Researcher: The target is a bacterial DUF4240 domain-containing protein: MDEATFWYLLAQAIELTEEKLEQKQVAEFQDLELANLKKLLSKLGEDELVGFQEIVDYLMDQAYTWPLWGAGYLIRGGLSDDEFTYFRAGLIMRGKEVYEGALSEPDSLADVPEILPCEDFLYLACETYEERSGDGAIYERYRETINLEPAGEPFDEDDETHLRETYPRLWDLYSQE

The starting design is a 63-residue minibinder: MRRRRHRRWSEELKALARRLLDGELTAEEFMRGFEPFADQNGPYLVPRLLRAHARRKAERARR

Predicted starting complex, target first:
Amino acid sequence: MDEATFWYLLAQAIELTEEKLEQKQVAEFQDLELANLKKLLSKLGEDELVGFQEIVDYLMDQAYTWPLWGAGYLIRGGLSDDEFTYFRAGLIMRGKEVYEGALSEPDSLADVPEILPCEDFLYLACETYEERSGDGAIYERYRETINLEPAGEPFDEDDETHLRETYPRLWDLYSQE
Amino acid sequence: MRRRRHRRWSEELKALARRLLDGELTAEEFMRGFEPFADQNGPYLVPRLLRAHARRKAERARR
């Protein structure tokens, strides 16, 4: 599977979900989108499911950056390593344009409904594979990307001046108490 | 503005994971050393580390 086909499947799931819900209904939208994506993946062969999972791993690694983490920290009100993992999964589910915009300019997430964590997305292709094959062989068919260090310049959650200057729009939207 | 708390992986946990992946630890040694950090991790990271370790170990044994 190439990356263009991956994003087309995500766009189809989003479009199907938009027939019934608006994206501002963030939790309901994400739940239905996940179900619609599962239906689309169920039509794929095993080789295509492996390819889908490989692209998920690639996109997750590409999003493992300090600038995006700082944006996620503001949006979610704190963000551990594990929570940032699930946040990145939720970001991918918003489609190609939102994903690429967030990587190049994380403050652009001020333009979309709140990004919610979505751990279940990370397992979706593997689960679909296992339902068809009756085994866990997919985990032997691709190599996990393991990266323990985000790219880019670290942020300090205690440095409010830096956060406000780096993410002015997200600061205005999410930092008020 | 009230400060919010969050947990990042400590440098000690990351160093432990690197040692596992580099073949310096067995899976048992890693899990024993990991125990103090168990509340920093959800179910996603550790299974992936253990699978990567097993694959890298098998690859080294074939050389």

Modeller: All structures and binding outcomes here are computed predictions, with nothing measured experimentally.

Researcher: What happens when the binder changes Met1 to Phe, Arg7 to Tyr and Tyr44 to Ile?

Modeller: Computed binding goes down, so the start remains the working design. Phe1 and Tyr7 gain packing against the target's Ser175 and Ser80, respectively. In helix 3, Ile44 trades target Leu122 for Tyr86, while binder Trp9 loses its backbone hydrogen bond to target Asp81. Removing the ring at 44 may be costly, but no change is isolated.

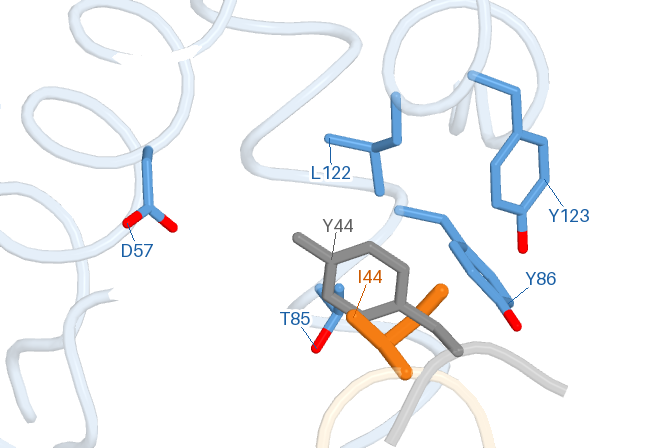
Tyr44 to Ile, with the old side chain gray, the new one orange and target residues blue, including Thr85, Tyr86, Leu122 and Tyr123. Throughout, dashed lines are the polar contacts of just the one model drawn; a bond that most other predictions lack is treated as absent in the text.

Researcher: What about Arg7 to Thr alone?

Modeller: Computed binding is about level, and Arg7 stays. Both residues make the same backbone-to-backbone hydrogen bond from this loop to target Asp81, which probably explains why the side chain matters little.

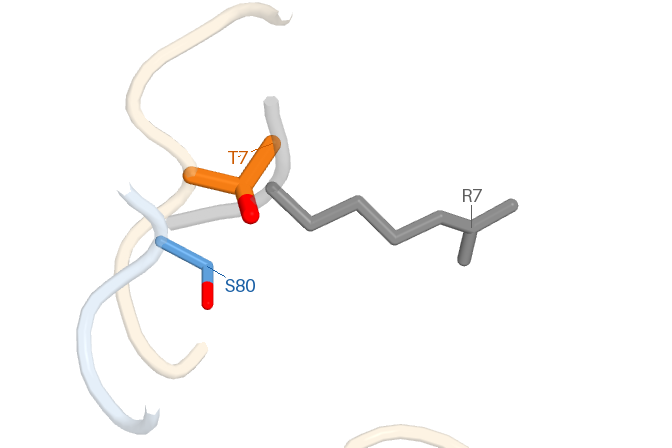
Arg7 to Thr, beside target Ser80.

Researcher: And Glu59 to Leu, in helix 3?

Modeller: That is computed to be unfavorable and is dropped. Glu59 forms a salt bridge with target Arg143, which uncharged leucine cannot make. This is a plausible cause, but the variant's placement is too uncertain to describe its contacts.

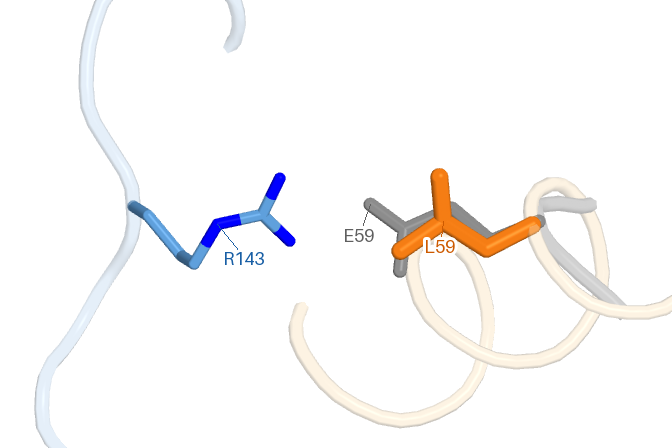
Glu59 to Leu near target Arg143, with the variant overlaid on the earlier design's pose.

Researcher: How does Arg8 to Gln fare?

Modeller: It makes little difference to computed binding, so Arg8 remains. Glutamine keeps this loop position against the target's Trp66 and Trp69. The salt bridge to target Glu157 gives way to a hydrogen bond with Glu149, which may compensate.

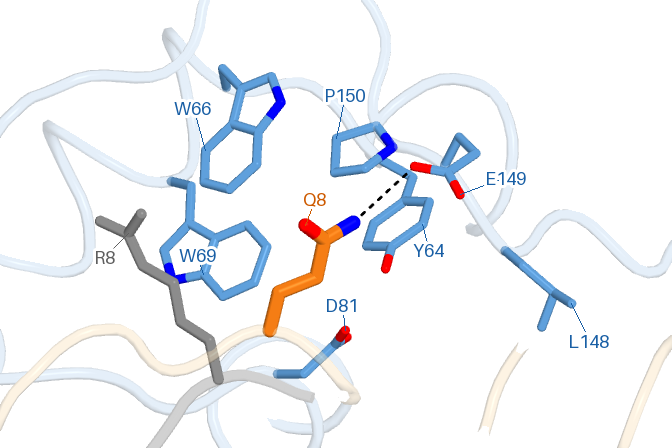
Arg8 to Gln, with target residues including Trp66, Trp69 and Glu149.

Researcher: What does Leu21 to Tyr do in helix 1?

Modeller: It lowers computed binding and is set aside. Either side chain rests against target Ile146, but with tyrosine, binder Arg7 loses its hydrogen bond to target Asp81 and binder Trp9 comes off target Leu148. The larger ring may shift how the binder sits.

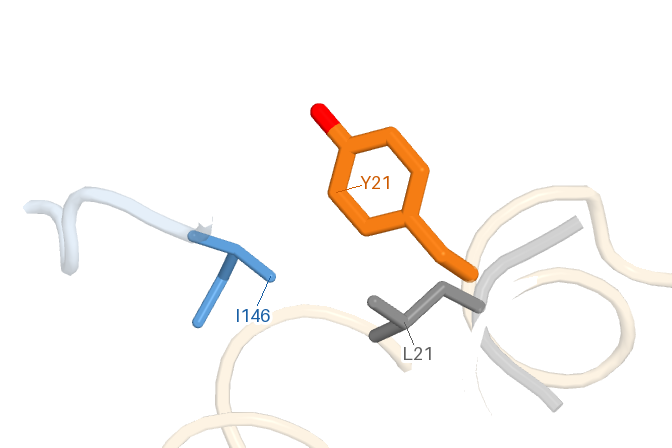
Leu21 to Tyr, beside target Ile146.

Researcher: And Ala17 to Pro, in the same helix?

Modeller: Computed binding falls, so alanine stays. Proline packs against target Leu148, which alanine only grazes, but binder Lys14 loses its own contact with that leucine. Proline lacks the backbone hydrogen that a helix uses for bonding, so distortion could outweigh the added packing.

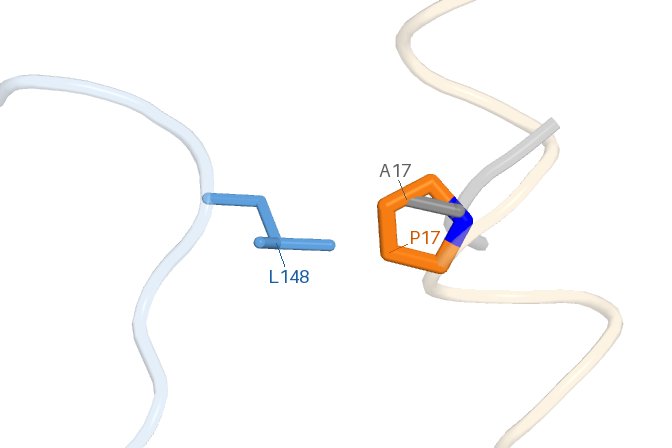
Ala17 to Pro, beside target Leu148.

Researcher: Suppose a design combines Arg8 to Ala, Ala17 to Gly and Arg48 to Met.

Modeller: The combination is computed to be unfavorable and is not kept. Its position on the target is unreliable, so the new contacts are unknown. It removes the charges that pair Arg8 with target Glu157 and Arg48 with target Asp57, and glycine tends to loosen helices. Any of these could contribute.

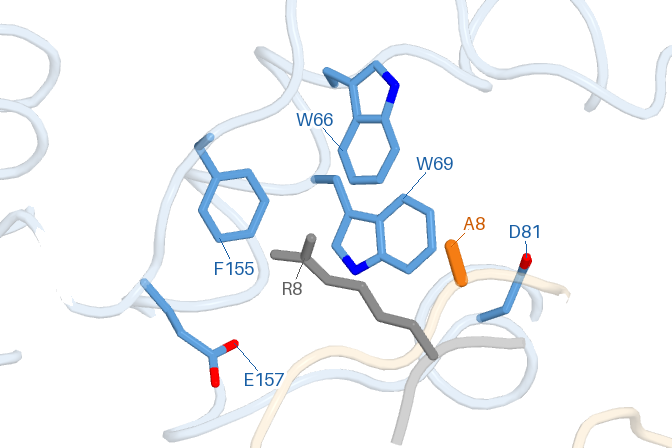
Arg8 to Ala, with target residues including Trp66, Trp69 and Glu157.

Researcher: What comes of His6 to Leu?

Modeller: Computed binding goes up, and this becomes the working design. In the binder's opening loop, histidine lies against the target's Tyr73, Gly78, Leu79 and Glu157. Leucine keeps Tyr73 and Glu157, reaches the target's Trp66, Trp69 and Phe155, and hydrogen bonds to Glu157 through its backbone. This aromatic cluster seems to suit a nonpolar side chain better than the more polar histidine.

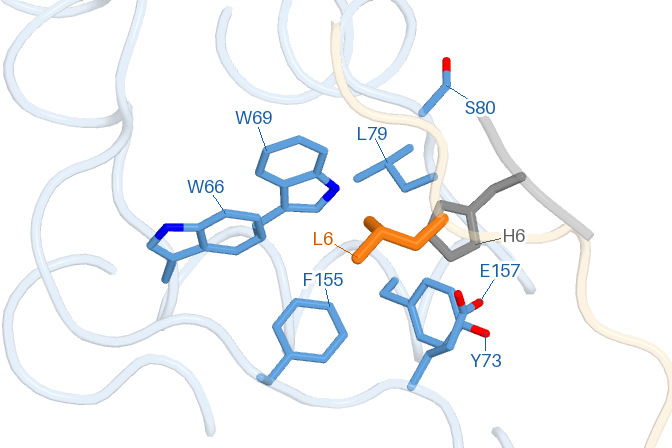
His6 to Leu, among target residues including Trp66, Trp69, Tyr73 and Phe155.

Researcher: With Leu6 in place, what about Gln40 to Leu?

Modeller: The change is computed to be unfavorable, leaving the working design as it is. Both residues only brush target Asp82 from the loop before helix 3. Binder Arg48 loses packing with target Ile146, while binder Arg4 gains a hydrogen bond to target Tyr73. These contacts offer no clear explanation.

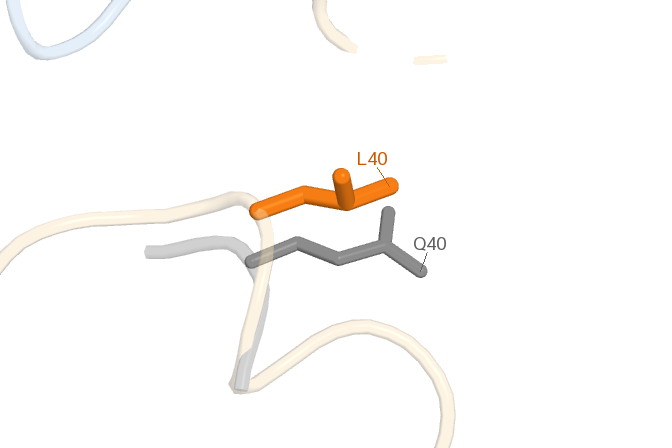
Gln40 to Leu, with no target residue near enough to draw.

Researcher: And reversing a charge, with Arg8 to Glu?

Modeller: Computed binding drops, and arginine is retained. Both touch target Trp66, but binder Arg3 loses its salt bridge to target Glu160, and Leu6 leaves target Tyr73. Since neutral glutamine is tolerated in the starting design, the likely trouble is adding negative charge near an acidic surface.

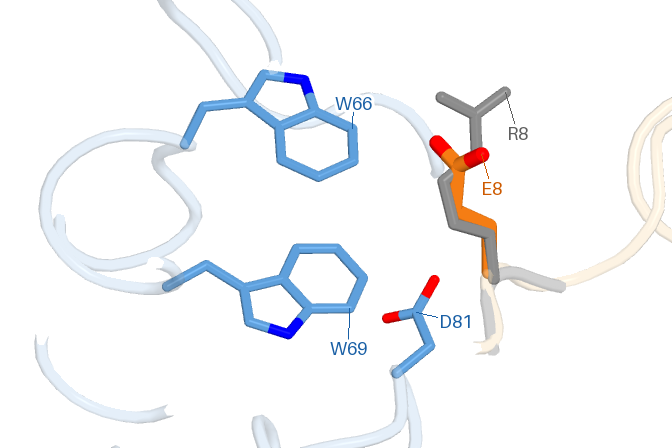
Arg8 to Glu, with target Trp66, Trp69 and Asp81.

Researcher: How about Pro47 to Arg, in helix 3?

Modeller: This is computed to be favorable, and Arg47 joins the working design. Proline has no consistent target contact, whereas arginine lies against target Tyr123. Binder Gly42 also gains a backbone hydrogen bond to target Tyr86, though binder Arg51 loses its salt bridge to target Glu144. The benefit may come from the longer side chain, a more regular helix without proline, or both.

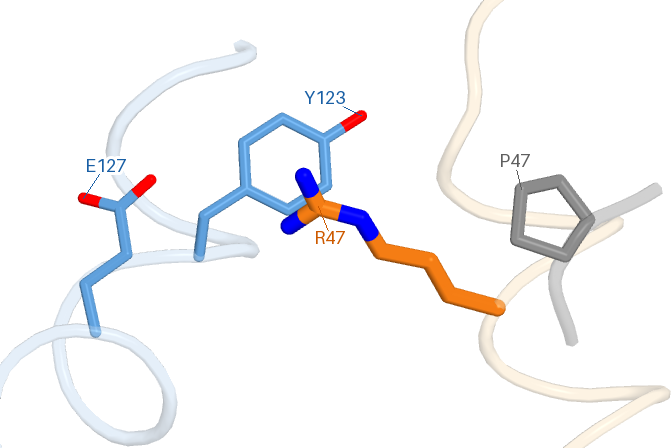
Pro47 to Arg, with target Tyr123 and Glu127.

Researcher: What follows from Leu49 to Phe, further along that helix?

Modeller: Computed binding goes down, so Leu49 stays. Phenylalanine keeps leucine's contact with target Ile146 and adds Leu148. The contacts don't explain the decline, but they show that touching more of the target need not help.

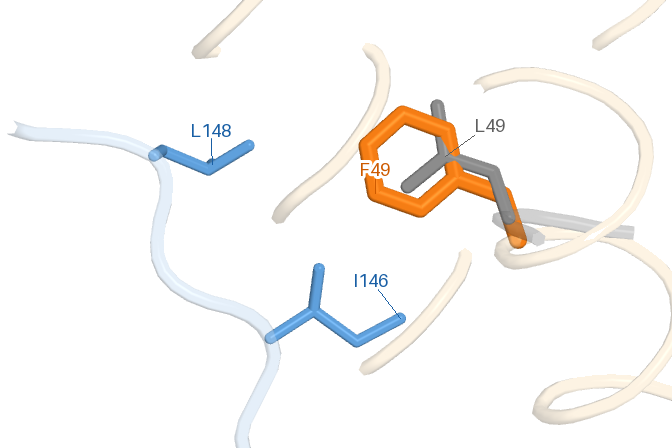
Leu49 to Phe, with target Ile146 and Leu148.

Researcher: And Gly42 to Ala, in the loop before helix 3?

Modeller: It is computed to be roughly neutral and is not adopted. Glycine's backbone hydrogen bonds to the target's Asp82 and Tyr86 disappear, and alanine finds no lasting partner. Those bonds may be dispensable, or offset by binder Arg55 meeting target Glu140.

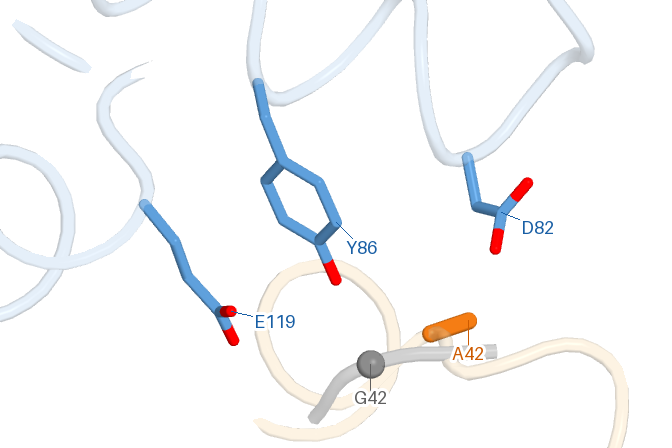
Gly42 to Ala, with target Asp82, Tyr86 and Glu119.

Researcher: What about its neighbor, Pro43 to Arg?

Modeller: Computed binding hardly moves, and Pro43 remains. Arginine preserves the contact with target Tyr123 and adds a salt bridge to Glu127. However, binder Arg4 and Gly42 lose backbone hydrogen bonds to the target's Tyr73 and Tyr86, so gains and losses may cancel.

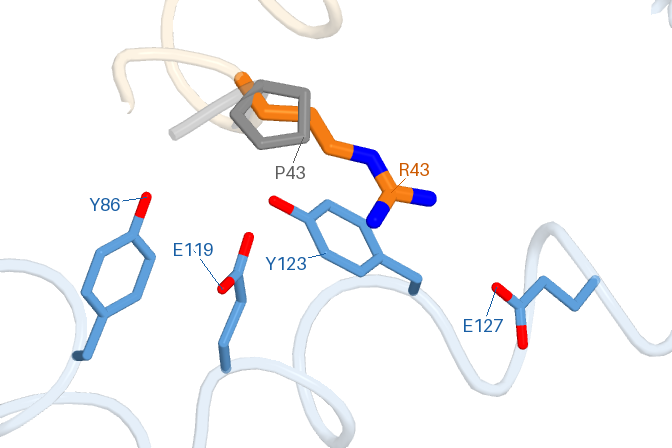
Pro43 to Arg, with target Tyr86, Glu119, Tyr123 and Glu127.

Researcher: How does a design with Arg48 to Tyr compare?

Modeller: Its computed binding is lower, so the arginine stays. From helix 3, Arg48 forms salt bridges with the target's Asp61 and Glu144. Tyrosine still lies against target Asp57 and Ile146 and hydrogen bonds to the backbone at Thr145, adding another bond at Ile146, but it cannot pair charges. This acidic patch appears to prefer a positive side chain.

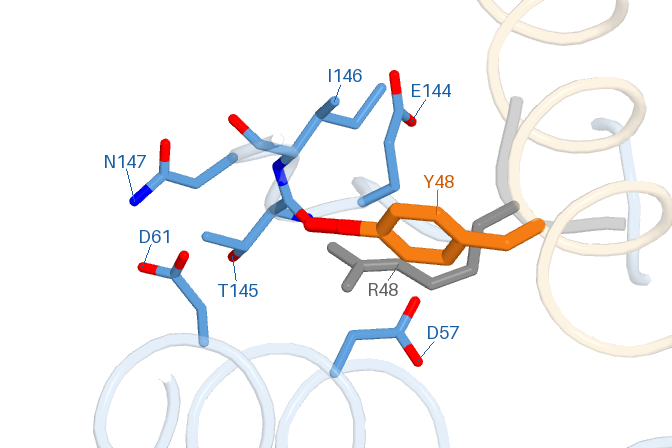
Arg48 to Tyr, with target residues including Asp57, Asp61, Glu144 and Thr145.

Researcher: Back in the opening loop, what does Trp9 to Phe do?

Modeller: Computed binding is essentially unchanged, and the working design keeps Trp9. The smaller ring exchanges target Tyr64 for Asp82, while the packing and backbone hydrogen bond with target Asp81 persist. Either aromatic residue seems adequate.

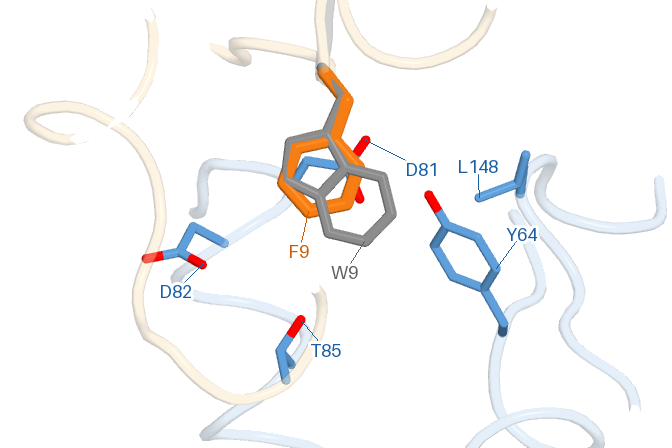
Trp9 to Phe, with target residues including Tyr64, Asp81 and Asp82.

Researcher: What if Trp9 to Phe, Gln40 to Leu and Gly42 to Ala come together?

Modeller: Computed binding rises, and all three enter the working design. Phe9 again trades target Tyr64 for Asp82, and Leu40 only skims Asp82. Ala42 lacks glycine's hydrogen bonds, but binder Asn41 now bonds to target Tyr86 through its backbone.

Separately, two of these changes are computed to be neutral, and Leu40 unfavorable in a design without Arg47. The loop may settle differently when they are combined, but no single change can take the credit.

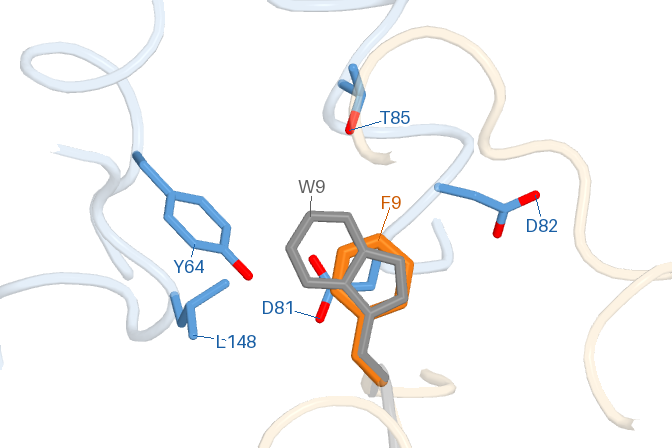
Trp9 to Phe within the combined design, with target residues including Tyr64, Asp81 and Asp82.

Researcher: And Arg7 to Asn, Pro43 to Leu and Arg55 to Ile together?

Modeller: Computed binding stays about the same, so none is carried forward. Asn7 keeps the backbone bond to target Asp81, and Leu43 sits more fully against target Tyr123. In helix 3, Ile55 gives up a hydrogen bond to the backbone of target Tyr142, but also removes a positive charge beside target Arg143. These effects may balance.

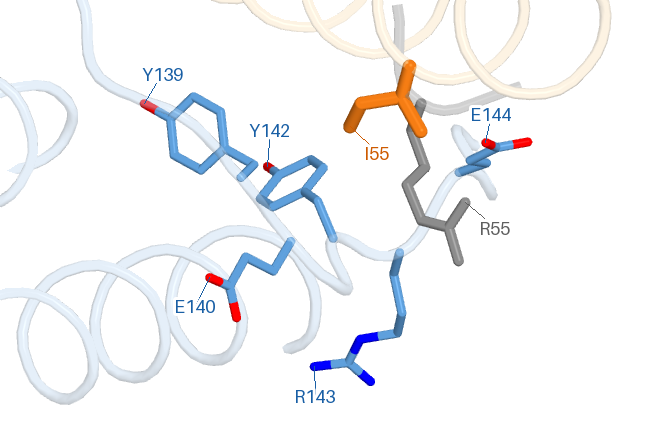
Arg55 to Ile, with target Tyr139, Glu140, Tyr142, Arg143 and Glu144.

Researcher: Which design is best overall?

Modeller: The one carrying His6 to Leu, Trp9 to Phe, Gln40 to Leu, Gly42 to Ala and Pro47 to Arg. Its computed binding is far better than the starting design's, and its interface is predicted with confidence. Its sequence is: MRRRRLRRFSEELKALARRLLDGELTAEEFMRGFEPFADLNAPYLVRRLLRAHARRKAERARR

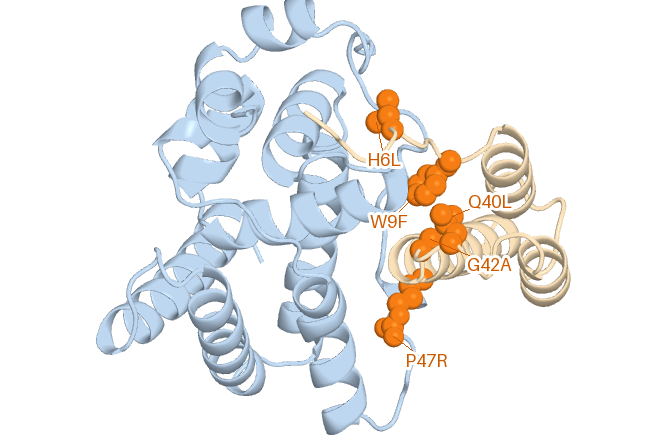
The whole final complex, with the target pale blue, the binder pale orange and side chains that differ from the start as orange spheres.

Researcher: What does this target want from a binder?

Modeller: The predictions favor positive charge facing its acidic surface, together with packing against its aromatic and nonpolar patches. In the binder's opening loop, that means leucine at 6 against the target's Trp66, Trp69, Tyr73 and Phe155, with arginines at 3 to 5 forming salt bridges nearby. Positions 7 and 9 hold target Asp81 through their backbones, with threonine tolerated at 7 and either tryptophan or phenylalanine at 9. In helix 1, Lys14 and Arg18 pair with target Glu149.

In helix 3, the predictions favor arginine at 47 against target Tyr123 and at 48 beside target Asp57 and Asp61. Binder Tyr44 lies against the target's Met60, Thr85, Leu122 and Tyr123, although its contribution is never isolated.

They argue against negative charge at 8, proline at 17, tyrosine at 48 and aromatic replacements for the leucines at 21 and 49. They also favor keeping Glu59, even though it is outside the final interface. Leu40 and Ala42 are favored only as a set with Phe9, so changes are best judged in the design that will carry them.